Engineer: The surface this antibody Fv covers is mostly helical, rich in methionine and glycine, and bordered by loops and the edge of a strand. It belongs to a bacterial ABM domain-containing protein.

The target sequence: MGTITIFARMSVEPENVPQVKPLAEEGCRAVRDQPGTLTYDWHYSDEHGTLVVLETYADSAAHIAHMQAEGHGEMMGSLMALIGSIEFYVLGEPTADHAAMLSAVPGAQFYSELANK

The starting Fv: VH: EVKLEESGGGLVQPGGSMKLSCATSGFNIQFFSMDWVRQSPEKGLEWVAEIEPEYRGYATYYAESVKGRFTISRDDSKRRVYLQMNTLRAEDTGIYYCTGWYKLFGSPIYWGQGTLVTVSA VL: DVVMTQTPLSLPVSLGNQASISCRSSQSLVNIFGDNLLHWYLQKPGQSPKLLIYKASKRESGVPDRFSGSGSGTDFTLKISRVEAEDLGVYFCSQVNHTPMTFGSGTKLEIK

Co-folded model of the target and the binder:
């Protein structure tokens, strides 16, 4: 049984970054209460106009619990209003129910593990 | 600031045509479902039509009462939504609201201020 | 289509008293994320609906804490603990869990 890694890359115009930052900060604060959320890192490049979010979850149930957490859906709606594009990569072996949920995310792409150390 | 502003309403005779427009600002509608909702004293709030975002194939849905007569469309680059209304009937009279929401996570609905459509001889 | 049944249709109330409005859906409004996709709006004459409560129980920014929402699945309640004059108008519930979105018929809150 392996972890689930989410890599999201989103175009964000520099003038929208001040609105994105409080959303990111609230999301990071919320995950402190989620033991199955192993990493939750937000990075922005002014040069590329791009927001990158890297998330690691202990398993599918952990990511589902993260998505069901209070405030998550509202934060996602606010974020989607501030971006121009999204690439959403799901790395690992999600359960069938989890994969069905993620398939509805714009740009979702699934990658099975090829190797690890 | 999120803003939706409808225009194009007015008085029209039965059987006539009218095109409503909705200008949006303060958010990117690209990933949002956009709907028209109308309101009349007789029927209250009544859903009319929906157009889904591009990543869901721009799928459209219509209330049975308007199917074949109304066409919803969107231009995401201009941040606009439209409702073409043909073969208008008296029962189409009402205030038409443009709305937008992020369907996947069930965000709250953003509402415009409405535009009045009156279908009368 | 999901039918939203709202009661009462008219609710006369004395200022300072509690008001309670019920909304029932013909199908569960719980989505795959566990959220109840039921919203409450207040509409005053000549205005568009204004959001009060989203996802059954969450107050919108700027909404007084005398407004509270509760319920899950198919049964939902909006409560106003102490009605003020500015609270008068028509209250609607709506669901967005099922296509198409549907609305309750409204509850007119008015001075007794």
């Amino acid at each position: 049984m392996g972890t689930i890694t989410i890599f999201a890359r989103m175009s964000v115009e520099p003038e929208n970054v001040p609105q994105v930052k409080p959303l990111a900060e609230e999301g990071c604060r919320a995950v402190r209460d989620q033991p199955g959320t192993l990493t939750y890192d937000w990075h922005y490049s002014d040069e590329h106009g791009t927001l990158v979010v890297l998330e690691t979850y202990a398993d599918s149930a952990a990511h589902i619990a993260h998505m069901q957490a209070e405030g998550h859906g509202e934060m996602m709606g606010s974020l989607m209003a501030l971006i121009g594009s999204i690439e959403f990569y799901v790395l690992g072996e999600p359960t069938a129910d989890h994969a069905a949920m993620l398939s509805a995310v714009p740009g979702a792409q699934f990658y099975s593990e090829l190797a690890n150390k | 600031e999120v803003k939706l502003e409808e225009s194009g309403g007015g008085l029209v005779q039965p059987g006539g045509s009218m095109k409503l427009s909705c200008a949006t600002s303060g958010f990117n509608i690209q990933f949002f479902s956009m709907d028209w909702v109308r309101q009349s004293p007789e029927k209250g709030l009544e859903w009319v039509a929906e157009i889904e975002p591009e990543y869901r194939g721009y799928a459209t849905y219509y209330a049975e009462s308007v199917k074949g007569r109304f066409t919803i469309s969107r231009d995401d680059s201009k941040r606009r939504v439209y409702l073409q209304m043909n073969t208008l009937r008296a029962e189409d009279t009402g205030i038409y609201y443009c709305t937008g929401w992020y369907k996947l996570f069930g965000s709250p609905i953003y509402w415009g201020q409405g535009t009045l459509v009156t279908v009368s001889a | 289509d999901v039918v939203m049944t709202q009661t009462p249709l008219s609710l006369p109330v004395s200022l300072g008293n509690q008001a309670s409005i019920s909304c029932r859906s013909s199908q569960s409004l719980v989505n795959i994320f566990g959220d109840n996709l039921l919203h409450w709006y207040l509409q005053k004459p000549g205005q568009s609906p204004k959001l009060l409560i989203y996802k059954a129980s969450k107050r919108e920014s700027g909404v007084p804490d005398r407004f509270s929402g509760s319920g899950s699945g198919t049964d939902f309640t909006l409560k106003i603990s102490r009605v003020e004059a500015e609270d008068l108008g028509v209250y609607f519930c709506s669901q967005v869990n099922h296509t198409p979105m549907t609305f309750g018929s409204g509850t007119k809150l008015e001075i007794k």

Analyst: Every structure and binding effect here, however plausible, is only a prediction. Numbering runs sequentially along each chain, with H: for heavy, L: for light and no prefix for the target. Each mutant is compared with the parent, the best design so far.

Engineer: H:Phe27 rests on Ala81, and H:Leu104 on Ala104 and Val105. Would the Fv bind better or worse after H:F27W and H:L104P?

Analyst: Better, the predictions say, so this becomes the parent. The tryptophan stays on Ala81, the proline keeps only Ala104, and the backbone of L:Phe33 gains a hydrogen bond to Gln68. Proline may stiffen CDR-H3, but neither edit is tested alone.

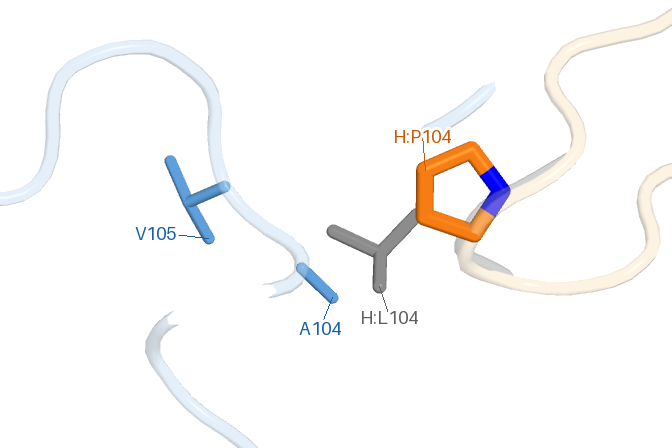
H:L104P beside Ala104 and Val105, with the old side chain gray, the new one orange and target residues blue. Throughout, dashed lines are the polar contacts of just the one model drawn; the text goes by what most predictions agree on, which may be fewer bonds.

Engineer: H:Trp27 touches Ala81, H:Phe32 lies against Met80 and Ala81, and L:Ile32 meets Met101. Do H:W27Y, H:F32I and L:I32F undermine what the parent does well?

Analyst: Yes, predicted binding falls sharply. Ala81 and Met101 stay covered, and H:Tyr102 gains a hydrogen bond to the Ala104 backbone, but H:Ile32 misses Met80. Methionine packs well against aromatic rings, so that loss is a plausible culprit.

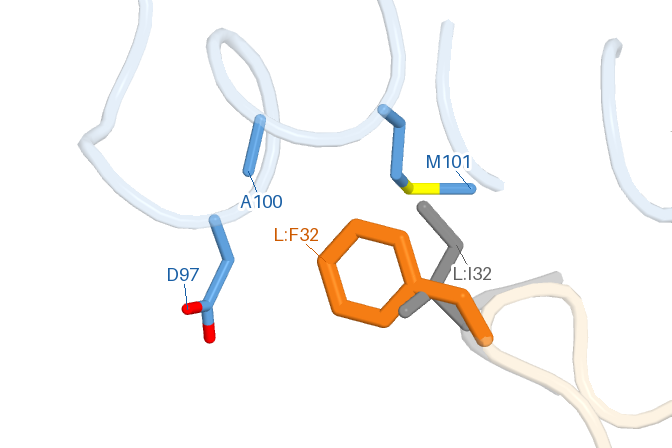
L:I32F near Asp97, Ala100 and Met101.

Engineer: What's the verdict on H:W27V, H:F32W and H:Y55F? The first two positions cover Ala81 and Met80 between them, and H:Tyr55 leans on Pro106.

Analyst: Unfavorable: much weaker predicted binding. H:Val27 and H:Phe55 keep their partners and CDR-H3 adds contacts with Ala104, but H:Trp32 loses Met80 and L:Phe33 its bond to Gln68. Perhaps H:32 needs phenylalanine's particular shape, beyond simply being aromatic.

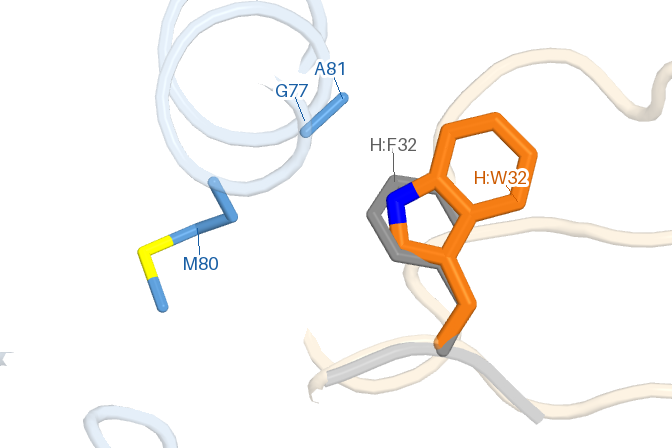
H:F32W with Gly77, Met80 and Ala81.

Engineer: H:Gln30 hydrogen-bonds to the Gly84 backbone, while H:Phe31 spans Met80, Ile83 through Ile86, and Pro106. Is the mutant with H:Q30G and H:F31G a stronger binder?

Analyst: No, it is predicted to be far weaker, and its placement on the target becomes uncertain. Glycines leave nothing to fill that hydrophobic patch and probably loosen CDR-H1 too.

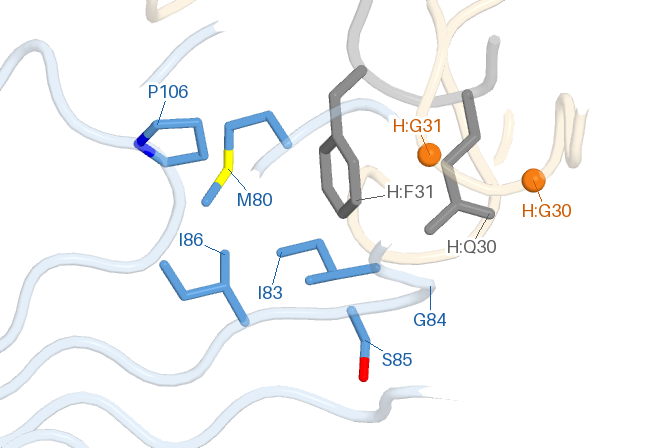
H:F31G and H:Q30G facing Met80, Ile83, Gly84, Ser85, Ile86 and Pro106.

Engineer: H:Phe105 covers His72, Gly73 and Met76, and the framework residue L:Tyr54 touches Glu74. Better or worse after H:F105L and L:Y54H?

Analyst: Neither, binding is expected to be similar, and the parent stays. Leucine retains only Met76 and L:Phe33 loses its bond to Gln68, while histidine adds a hydrogen bond to Glu74. The gain and losses may cancel.

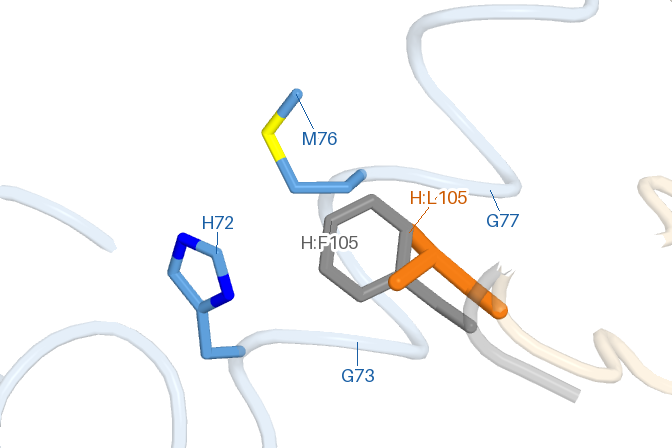
H:F105L beside His72, Gly73, Met76 and Gly77.

Engineer: H:Asn28 hydrogen-bonds to the backbones of Ala81 and Ile83, next to H:Gln30 on Gly84 and H:Phe31 in its patch. Do H:N28W, H:Q30F and H:F31L undermine the parent?

Analyst: Yes, severely in the predictions, which yield no reliable binding arrangement. Exposed backbone needs polar partners, so bulky rings at H:28 and H:30 likely suit it poorly. Leucine may also underfill the patch.

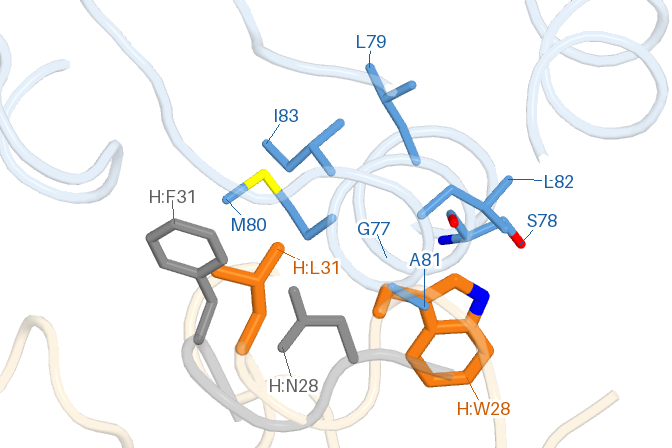
H:N28W and H:F31L, laid onto the parent's pose, along target residues Gly77 to Ile83.

Engineer: H:Pro108 only grazes Glu74, as L:Gly34 does Gln68. What's the verdict on H:P108G and L:G34E?

Analyst: Favorable: stronger predicted binding, and both edits carry forward. Neither new residue makes much contact, and L:Phe33 loses its bond to Gln68, but H:Ser107 now hydrogen-bonds to the Gly73 backbone. Glycine may give its neighbor the freedom to reach it.

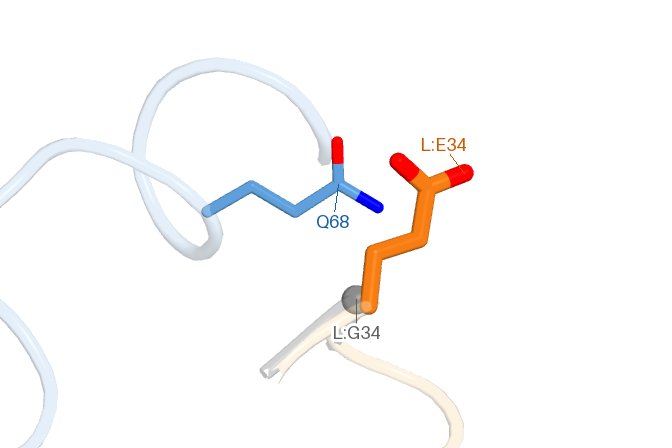
L:G34E near Gln68.

Engineer: H:Trp101 has no consistent target contact, and L:Glu34 just brushes Gln68. Do H:W101M and L:E34G make a stronger binder?

Analyst: No, it should bind about as well, so the parent is unchanged. Neither replacement engages the target. Undoing the glutamate at no apparent cost hints that H:P108G matters more in the previous mutant, though H:W101M clouds the comparison.

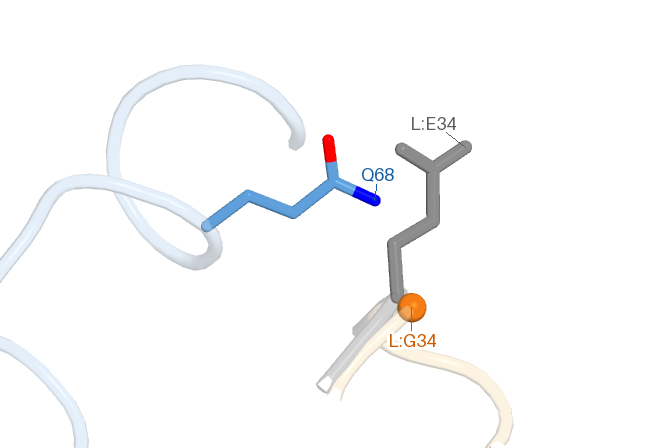
L:E34G near Gln68.

Engineer: H:Phe31 fills the patch around Met80, and H:Phe105 covers His72, Gly73 and Met76. Better or worse after H:F31M and H:F105N?

Analyst: Much worse, according to the predictions. Methionine keeps the patch except Gly84, while asparagine trades all its packing for a hydrogen bond to the Gly73 backbone. H:Gln30 also loses a bond to Ile83, and L:Phe33 leaves Met67. Giving up both rings probably buries less nonpolar surface.

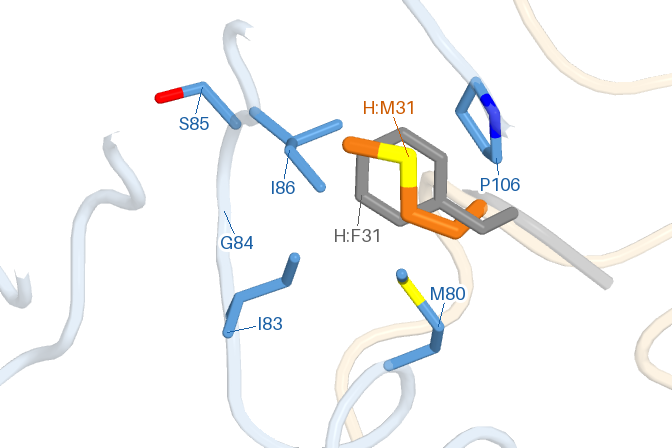
H:F31M against Met80, Ile83, Gly84, Ser85, Ile86 and Pro106.

Engineer: H:Phe32 touches Met80 and Ala81, L:Ile32 touches Met101, and L:Phe33 lies on Met67 and Met101. Do H:F32L, L:I32V and L:F33Y undermine the parent?

Analyst: Yes, modelled binding weakens. The light-chain replacements keep their partners, and the L:Val32 backbone bonds to Gln68. But H:Leu32 loses Met80 and scarcely reaches Ala81, and H:Gln30 loses its Ile83 bond. Suspicion again falls on H:32, though it never changes alone.

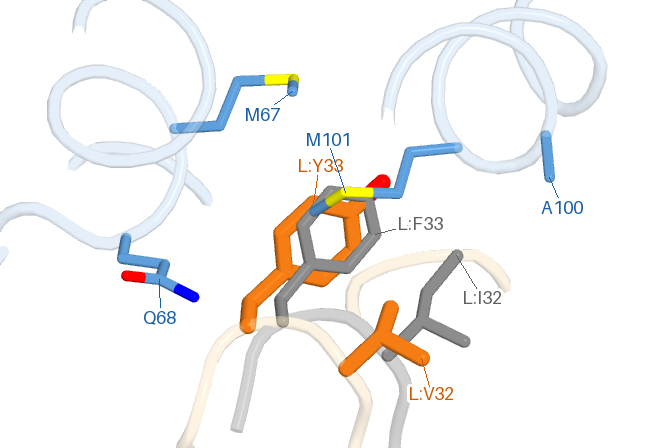
L:F33Y and L:I32V with Met67, Gln68, Ala100 and Met101.

Engineer: H:Gln30 bonds to the backbones of Ile83 and Gly84, H:Trp101 has no steady partner, and L:Ile32 sits on Met101. What's the verdict on H:Q30K, H:W101M and L:I32V?

Analyst: Favorable: binding is predicted to strengthen, making this the parent. Lysine keeps only the Gly84 hydrogen bond, and H:Met101 stays clear of the target. L:Val32 holds Met101 and adds a backbone bond to Gln68. That may help, but the contacts don't settle which edit is responsible.

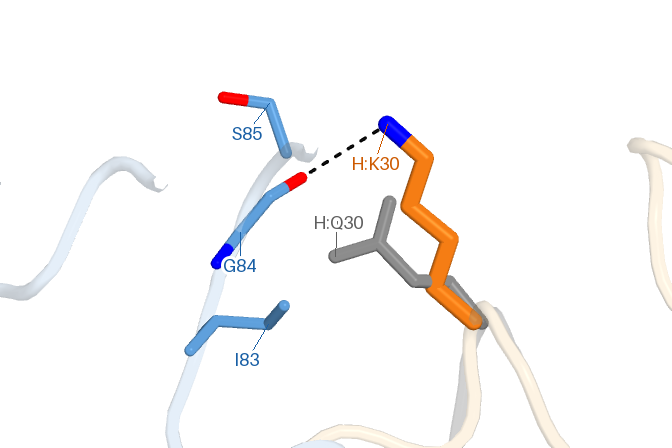
H:Q30K beside Ile83, Gly84 and Ser85.

Engineer: H:Tyr55 rests on Pro106, L:Val32 engages Gln68 and Met101, and L:Glu34 now lies against Gln68. Is the mutant with H:Y55V, L:V32H and L:E34H stronger?

Analyst: No, it is expected to be weaker. Both histidines hydrogen-bond to Gln68, but L:His32 loses Met101. H:Val55 keeps Pro106 and H:Arg56 joins it, while H:Phe31 and H:Tyr102 lose it. The extra polar contact apparently cannot repay the lost hydrophobic packing.

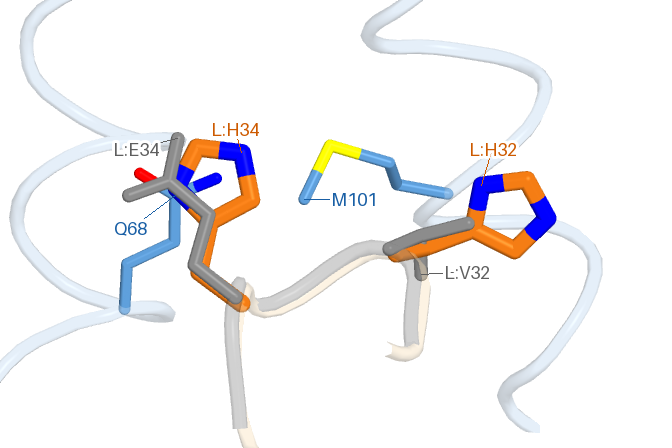
L:V32H and L:E34H with Gln68 and Met101.

Engineer: H:Phe105 spans His72, Gly73 and Met76, and H:Ser107 bonds to the Gly73 backbone. Better or worse after H:F105V and H:S107H?

Analyst: Neither, predicted binding is similar, and the parent stands. Valine touches only Gly73, and histidine swaps the serine's bond for packing on Glu74 and Gly77. L:Lys58 gains a salt bridge with Glu70, so the new contacts may offset the old.

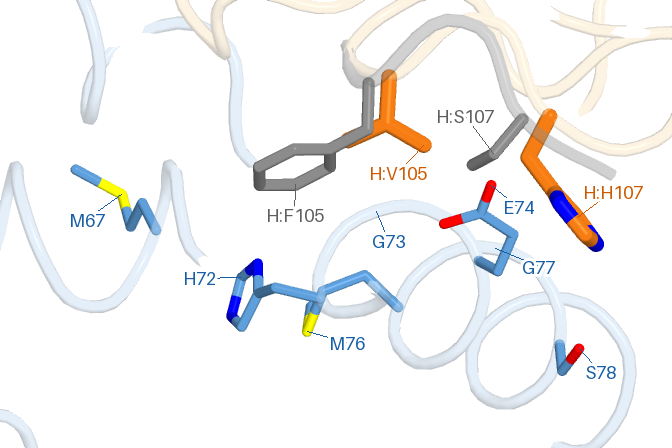
H:F105V and H:S107H near His72, Gly73, Glu74, Met76 and Gly77.

Engineer: H:Gly108 skims Gly77, L:Glu34 touches Gln68, and L:Lys55 forms a salt bridge with Glu74. Do H:G108L, L:E34F and L:K55T undermine the parent?

Analyst: Yes, computed binding declines. Leucine settles on Gly77 and Ser78, and phenylalanine on Gln68, but threonine hardly reaches Glu74. Losing the charge pair is a likely cost, as is losing glycine's flexibility.

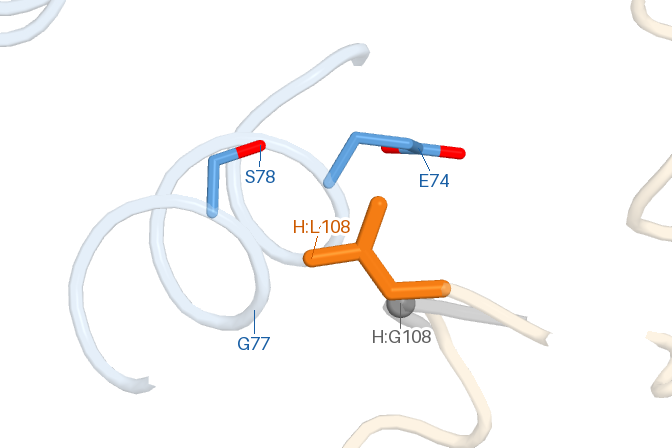
H:G108L beside Glu74, Gly77 and Ser78.

Engineer: H:Tyr102 contacts Met76, Gly77, Met80 and Pro106, while H:Phe105 covers His72, Gly73 and Met76. What's the verdict on H:Y102F and H:F105W?

Analyst: Indifferent: no real predicted change, so neither is kept. H:Phe102 loses Met76, while tryptophan extends to Met67 and Val105 and hydrogen-bonds to His72. With leucine and valine also tolerated in other mutants, size at H:105 seems negotiable.

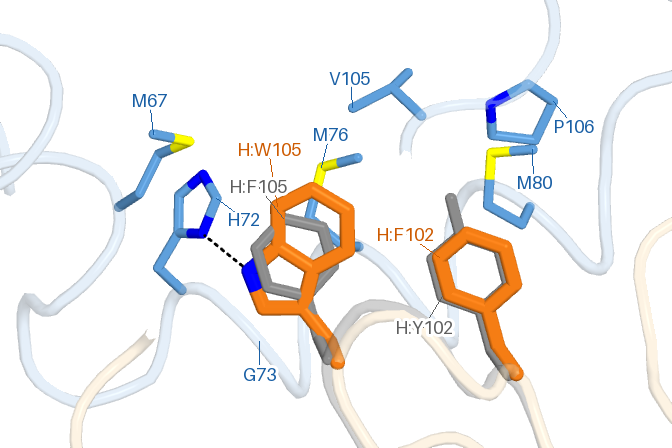
H:F105W and H:Y102F among Met67, His72, Gly73, Met76, Met80, Val105 and Pro106.

Engineer: Which design comes out best overall?

Analyst: The one carrying H:F27W, H:Q30K, H:W101M, H:L104P, H:P108G, L:I32V and L:G34E. It has a confidently modelled interface and is predicted to bind far better than the start.

Its sequence: VH: EVKLEESGGGLVQPGGSMKLSCATSGWNIKFFSMDWVRQSPEKGLEWVAEIEPEYRGYATYYAESVKGRFTISRDDSKRRVYLQMNTLRAEDTGIYYCTGMYKPFGSGIYWGQGTLVTVSA VL: DVVMTQTPLSLPVSLGNQASISCRSSQSLVNVFEDNLLHWYLQKPGQSPKLLIYKASKRESGVPDRFSGSGSGTDFTLKISRVEAEDLGVYFCSQVNHTPMTFGSGTKLEIK

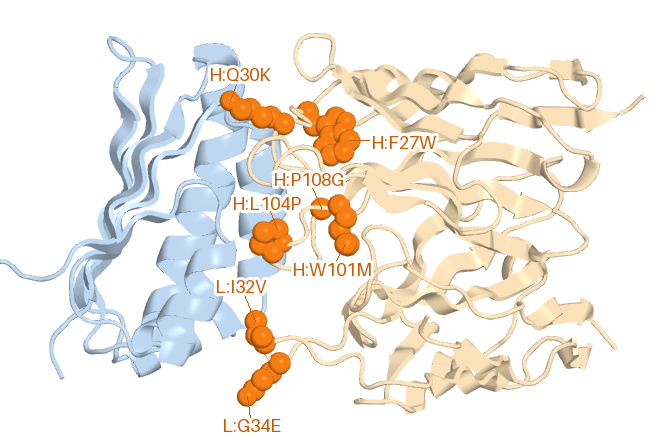
The whole final complex, with the target pale blue, the binder pale orange and side chains that differ from the start as orange spheres.

Engineer: So what does this target want from a binder?

Analyst: The predictions favor phenylalanines at H:31 and H:32 around Met80, with tryptophan at H:27 on Ala81 and polar side chains at H:28 and H:30 for the backbone of Ile83 and Gly84. In CDR-H3, they favor an aromatic at H:102, a nonpolar residue at H:105, and proline at H:104 together with glycine at H:108. The light chain fares best with a small hydrophobic residue at L:32 on Met101, phenylalanine at L:33 on Met67, and lysine at L:55 opposite Glu74.

Because the edits come in groups, these preferences are inferences. They argue against replacing either phenylalanine at H:31 or H:32, putting bulky rings against the exposed backbone, breaking the Glu74 salt bridge, or giving up methionine packing just to gain a hydrogen bond.